The target was a lipocalin-like domain-containing protein from Salinimicrobium, possibly a single domain of the full protein. Its binding site was a largely hydrophobic surface of strands, bordered by loops.

Target sequence: MKKYLLLLAAFGLFLFSSCSEDDDGGETENSIVATWQLTAVNPTIPGWDLSACDENPEITFSTNGSADWTLYDSENNCAAVSSTGDWVKNSDGTYTITIPDVGEFDGTVNFSGANKFTFNTSVQTFPVVLTFEK

Starting binder, a 77-residue minibinder: SASPFAAFFAIILFIPALQRAKKGGTKEYKKLIKKIMKKLKKKFAGKSYKRFLRILRKYAEEQGDPEIVEIAEKALQ

Here is the predicted structure of the unmutated complex.
């Protein structure tokens, strides 16, 4: 039931969005469905480097609701470490991203052009902002 | 096991939240730290928990918070 609801929400949004006809050639709504690099965390962590291995952590959001993460472990010869979480766009326009073994995070997505967005979430009511770029 | 993955994302999500909590007052900051450590101790065993604690200690040293440094050091033993 819950997996079916997640798939319907993502699929239904794309289907019903295409029912509107714009003859003006307006811009398509930006989508998180792509592969992105995590380039910033706000507030910053002093002395800590997201790209210690010359590669940032990456996330791929897929239309099937998968969120596939890859990071490079600077404490283990920059070995790639991957894990799969989930994502959904909620009916109120917010997003829920599940990060395996860490938790489920609700937040807003704000695009700065097609190639950059922030995920604005919170931990115990304290705001945390992740910046993603492609 | 997702040990290095979970430790990395615990760092990037929980340390920034602690920075915001510290601006809200010492009481909220310490309450959040204890809540996070309790949760992570249950979820992370061994090396992942130690990795998070080493980063927490470094952060607390840079913030001039010797009480949190001591808490992290005791948990690392």

The binder's first helix lay across target residues W48, W69, L71, F105 and V128, while its other two helices met the edges of the site. All structures and binding outcomes described here came from computation, not experiment. Each step made substitutions in the working design, the best binder so far, and was compared with it.

Step 1 combined L13Q and Q63N. Binder L13 had packed against target F105, while Q63, in the third helix, grazed target P46. The variant ranked far worse and was discarded. The binder shifted, Q13 hydrogen-bonded to the backbone of target V102, and N63 had no steady contact. A polar amide probably suited this hydrophobic patch poorly, although the substitutions were not tested separately.

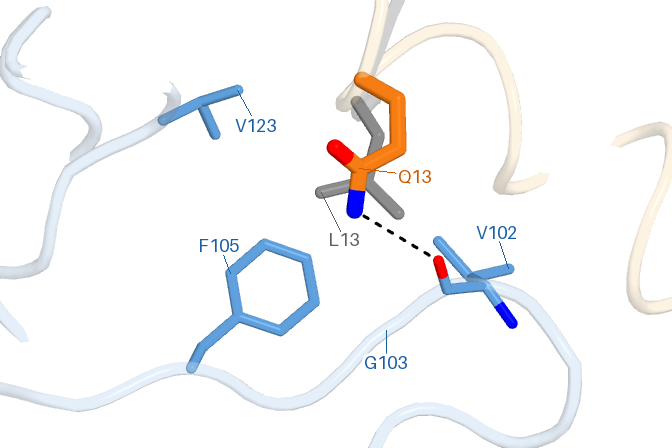
L13Q near target V102, F105 and V123, with the old binder laid onto the new pose, the old side chain gray, the new one orange and target residues blue. These views use one predicted model apiece and draw its polar contacts as dashes; the description keeps to bonds found in a majority of the models.

Step 2 made R20S in the first helix, where arginine had touched target P43, F126 and P127 and hydrogen-bonded to N42 and the P127 backbone. Computed binding went up, and S20 entered the working design. Serine kept the F126 and P127 contacts, including the backbone bond. A small side chain may have fitted between these loops more easily than a long, charged one.

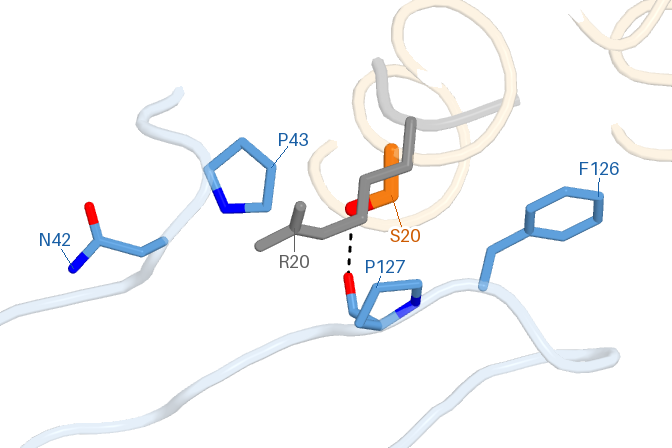
R20S with target N42, P43, F126 and P127.

In step 3, P16A replaced a first-helix proline that rested on target V41, P43, I45 and V128. The predicted effect was strongly negative, so proline stayed. Alanine reached only I45 and V128, and binder F8 and F14 also lost contacts. In this sequence, the ring may have supplied useful packing or shaped the helix to fit.

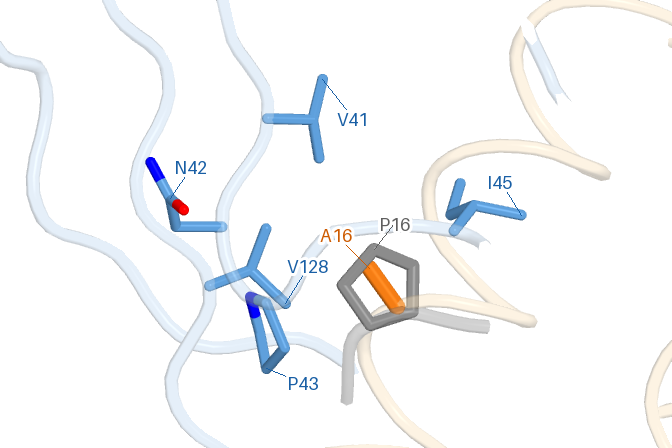
P16A with target V41, P43, I45 and V128.

Step 4 brought together L13A, K35E and E62Q. Binder L13 had contacted target F105, K35 in the second helix had brushed Q124, and E62 in the third had leaned on P46. This variant ranked far worse and was dropped. No reliable pose emerged, so new contacts could not be assigned. Losing leucine's hydrophobic bulk was a plausible cause, but the two charge changes could also have contributed.

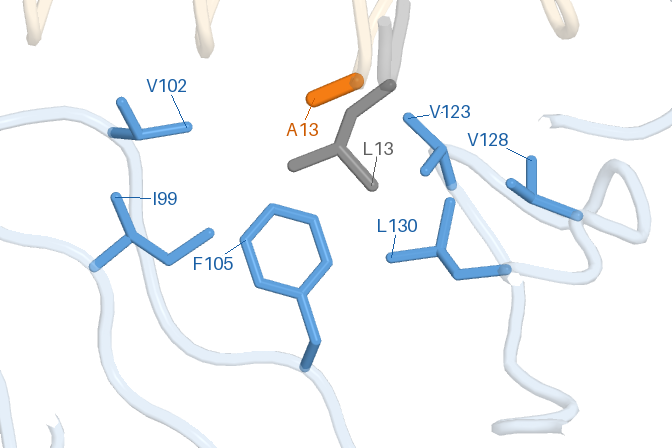
L13A with target I99, F105, V123 and L130.

Step 5 introduced A2P and T26P at binder loop positions with no steady target contact. Computed binding went down, and neither was kept. The prolines made no steady contacts either, while binder F9 lost target L71. The contacts did little to explain the result, though proline's restricted backbone may have mattered.

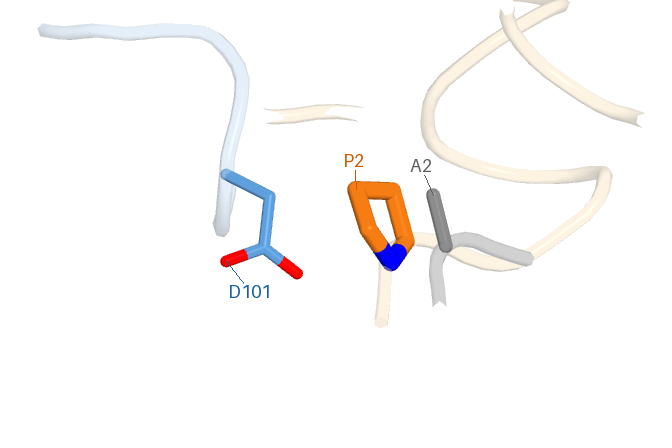
A2P with target D101.

Step 6 made I12M, Q19I and S48Y. In the first helix, I12 had touched target V41 and W48, and Q19 had touched P43; binder S48, in the third helix, had no steady partner. The combination ranked better and became the working design. M12 added target L38, L50 and L130 to the existing contacts, I19 stayed on P43, and Y48 made no steady contact in this model. Flexible methionine probably filled the hydrophobic space more fully, but the credit belonged to the set.

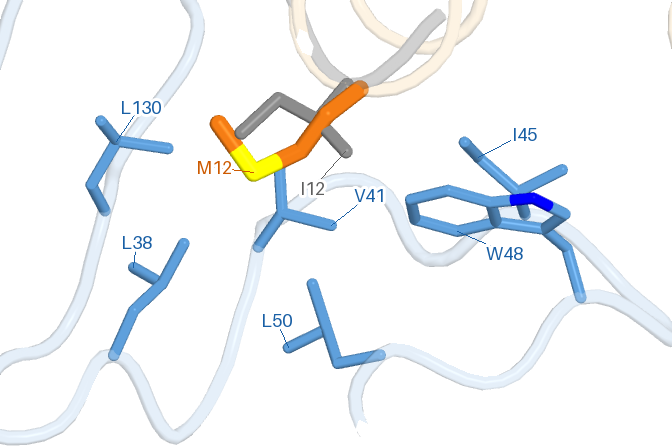
I12M with target L38, V41, W48, L50 and L130.

Step 7 tried M12Y and R51K. Binder M12 had occupied that hydrophobic space, and R51, in the third helix, had formed salt bridges with target D73 and E75. The pair was expected to hurt binding and was rejected. Y12 hydrogen-bonded to target W48 and reached P57 but lost L38, V41 and L130, while K51 kept only the E75 bridge. Either a poorly fitting ring or the missing bridge could have been responsible.

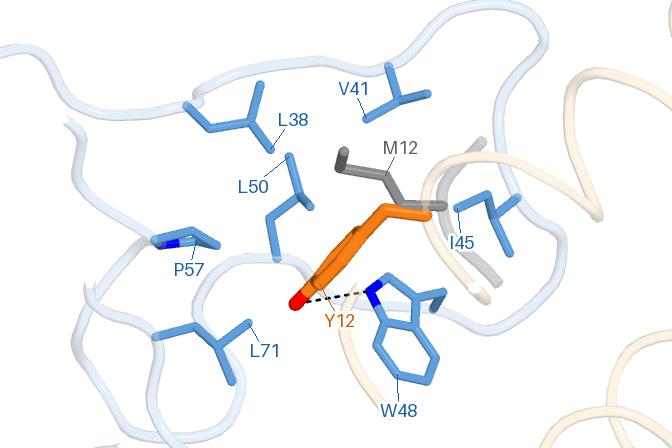
M12Y with target L38, V41, W48, L50 and P57.

In step 8, F14V changed a first-helix residue that lay against target V102 and V123. The predicted effect was negative, and phenylalanine was retained. Valine made no steady target contact, suggesting that it was too short to bridge the gap.

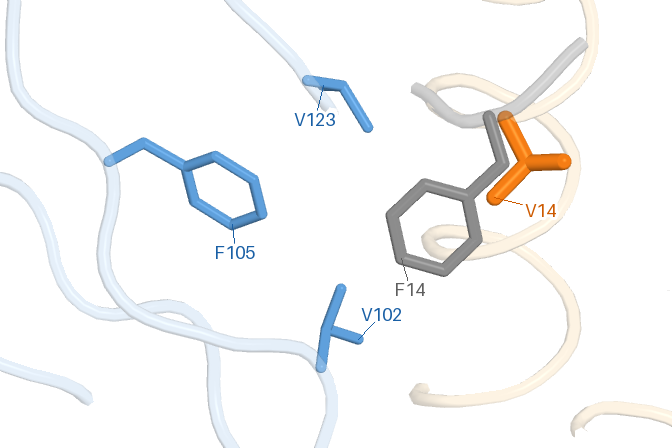
F14V with target V102, F105 and V123.

Step 9 paired L13F with P16G. Binder L13 had by then contacted target F105 and L130, and P16 still sat on V41, P43, I45 and V128. The variant ranked worse and was set aside. F13 added target I99, V123 and V128, whereas G16 only skimmed its neighbors. Glycine's lack of a side chain and low helix propensity may have outweighed the added packing, or the larger ring may have crowded the site.

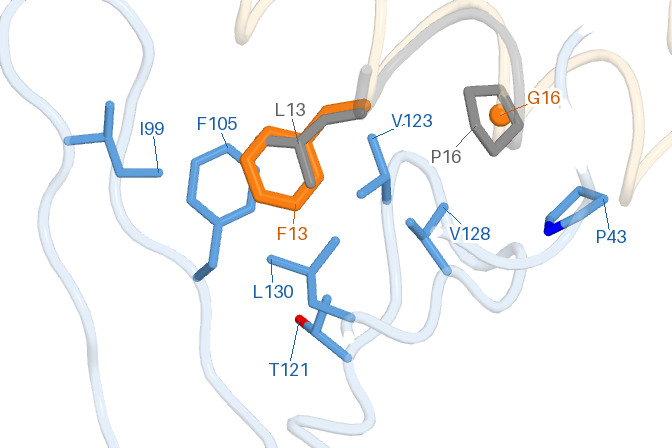
L13F and P16G with target P43, I99, F105, V123, V128 and L130.

Step 10 combined I15M with P16A. Binder I15 had touched target I45, beside the patch covered by P16. Computed binding went up, and both substitutions joined the working design. M15 stayed on I45, A16 again touched only I45 and V128, and binder L13 gained target V123. These contacts did not explain the contrast with step 3. Alanine's effect apparently depended on its surroundings, which now included M15 and the substitutions from step 6.

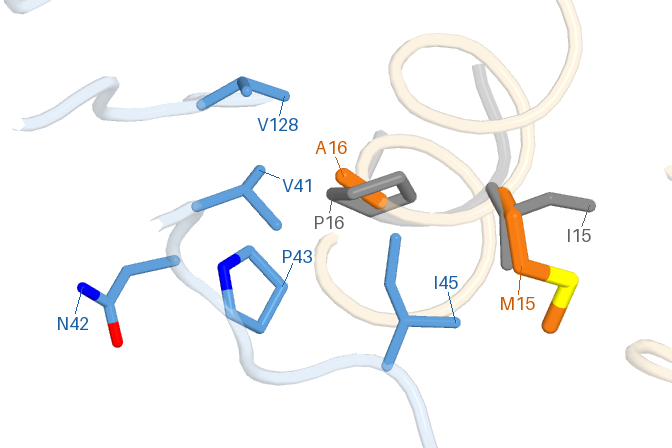
P16A and I15M with target V41, P43, I45 and V128.

Step 11 made F5A, F9L and F44Y. Both first-helix phenylalanines had packed against target W69, L71 and I99, with F5 also reaching S83 and P100, and F9 reaching L38. Binder F44, in a loop, had no steady contact. The ranking was essentially unchanged, so the working design stood. A5 lay against target V81, S82 and S83, L9 kept all its partners but L38, and Y44 hydrogen-bonded to the D101 backbone. New contacts may have offset the lost aromatic packing.

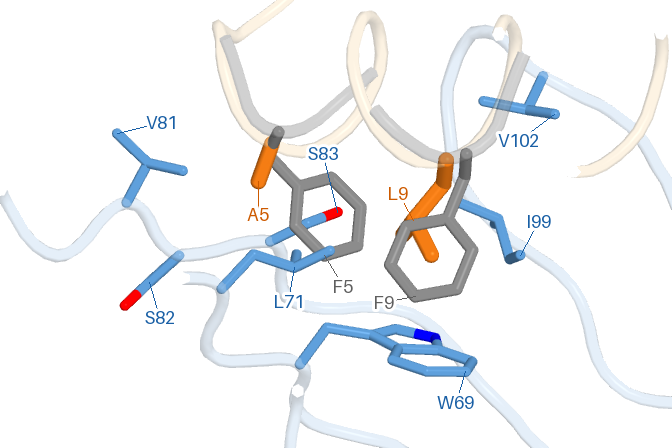
F5A and F9L with target W69, L71, V81, S83 and I99.

Step 12 tried F9L and F44Y with E28K. Of the original binder residues, only F9 had steady contacts, with target L38, W69, L71 and I99; E28 sat in a loop. The predicted effect was about neutral, and nothing was carried forward. L9 now touched only target I99, Y44 again bonded to the D101 backbone, and K28 found no partner. The ring at position 9 seemed dispensable, at least alongside Y44.

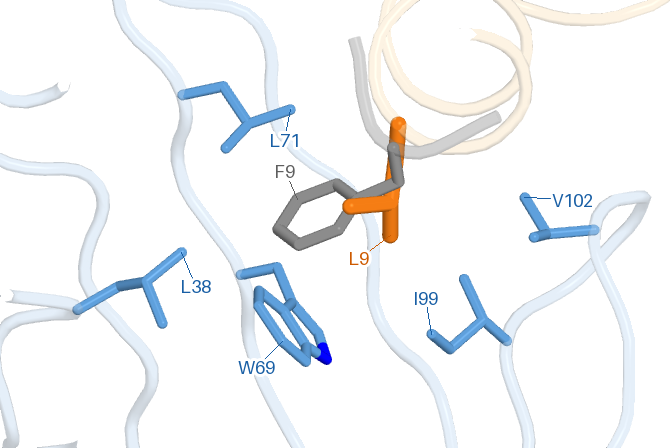
F9L with target L38, W69, L71 and I99.

In step 13, G24Q added a side chain at the end of the first helix, where glycine had no steady target contact. Computed binding hardly moved, and glycine remained. Glutamine merely brushed target F126 and P127, probably too lightly to matter.

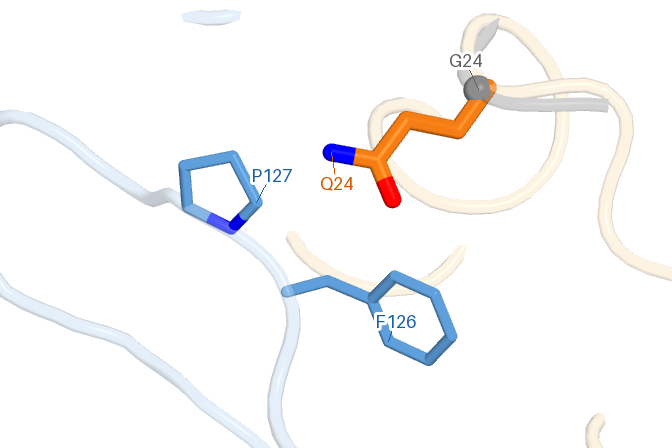
G24Q with target F126 and P127.

Step 14 combined M12W and F14M. Binder M12 had been touching target L38, V41 and W48, and F14 had been touching V123 and Q124. The pair ranked worse and was not adopted. W12 added target I45 and L50, and M14 kept both partners, but binder F8 lost L50 and P57. The bulky indole may have displaced neighboring packing, or methionine may have covered less surface than phenylalanine.

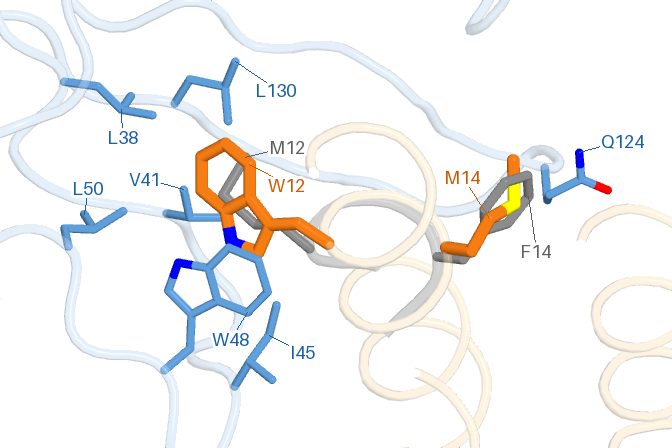
M12W and F14M with target L38, V41, I45, W48, L50 and Q124.

Step 15 made F9W, A16K and I19V along the first helix. Binder F9 had contacted target L38, W69, L71 and I99, A16 had contacted I45 and V128, and I19 had contacted P43 and I45. Together they were expected to hurt binding, and all were discarded. W9 traded target L71 for L130, K16 hydrogen-bonded to the V41 and P43 backbones, and V19 kept its partners. Binder F8 lost target W48 and L50. Crowding, or placing a charge among hydrophobic residues, may have cost more than the new bonds returned.

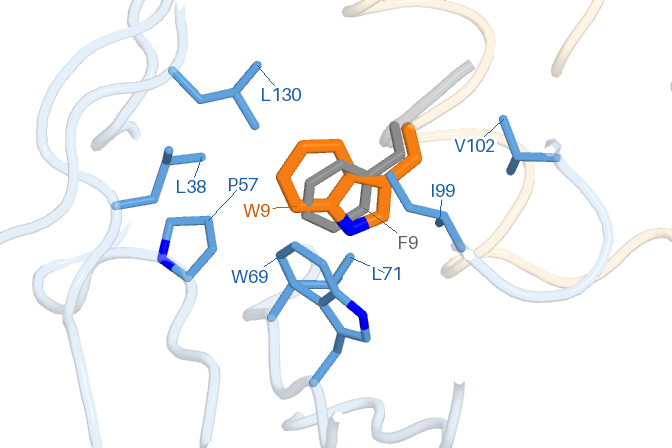
F9W with target L38, W69, L71, I99 and L130.

Step 16 tried F5A, F8L and I36T. Binder F5 had covered the patch around target W69 and I99, and F8 had packed against W48, L50, P57 and L71. I36, in the second helix, had no steady contact. The variant ranked about the same and was not kept. A5 again met target V81, S82 and S83, L8 touched W48, L71 and D73, and T36 hydrogen-bonded to Q124. This end of the helix appeared to tolerate smaller residues, perhaps through compensating contacts.

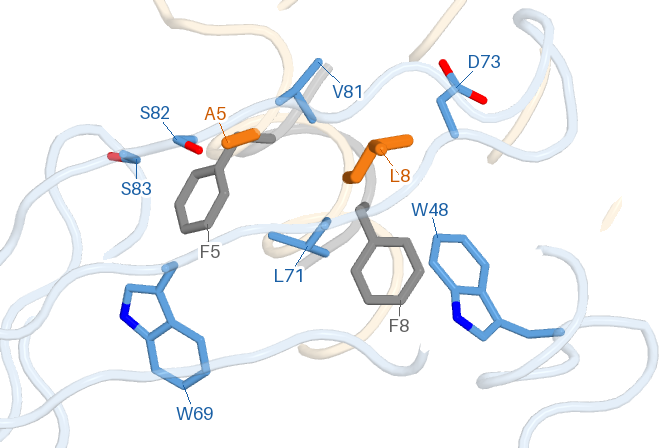
F5A and F8L with target W48, W69, L71, D73, V81 and S83.

The best design overall came from step 10 and carried I12M, I15M, P16A, Q19I, R20S and S48Y. It ranked far better than the start, with a confidently predicted interface.

Final sequence: SASPFAAFFAIMLFMAALISAKKGGTKEYKKLIKKIMKKLKKKFAGKYYKRFLRILRKYAEEQGDPEIVEIAEKALQ

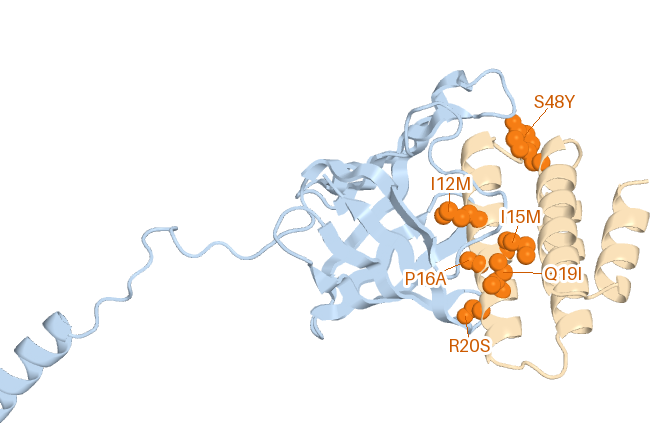
The whole final complex, with the target pale blue, the binder pale orange and the side chains that differ from the start as orange spheres.

For this target, the predictions favored a helix with a broad hydrophobic face. At its center, they favored flexible methionine at binder position 12 against target L38, V41 and W48, leucine at 13 against F105, V123 and L130, and phenylalanine at 14 reaching V123. Binder F5, F8 and F9 covered the region around target W69 and L71, though smaller residues were tolerated there in combination with other changes.

Toward target P43 and I45, the preferred set was hydrophobic M15 and I19 with a small A16, although alanine was favored only in that company. Serine was preferred to arginine at binder position 20, beside target P127. At the rim, binder R51 and R54 formed salt bridges with target E75, and Y48 hydrogen-bonded to D73 in the final model.

The predictions argued against shortening binder F14 to valine. Less certainly, because these substitutions came in groups, they disfavored polar or tiny residues at 13, large rings at 12, tryptophan at 9, glycine or lysine at 16, and prolines at loop positions 2 and 26.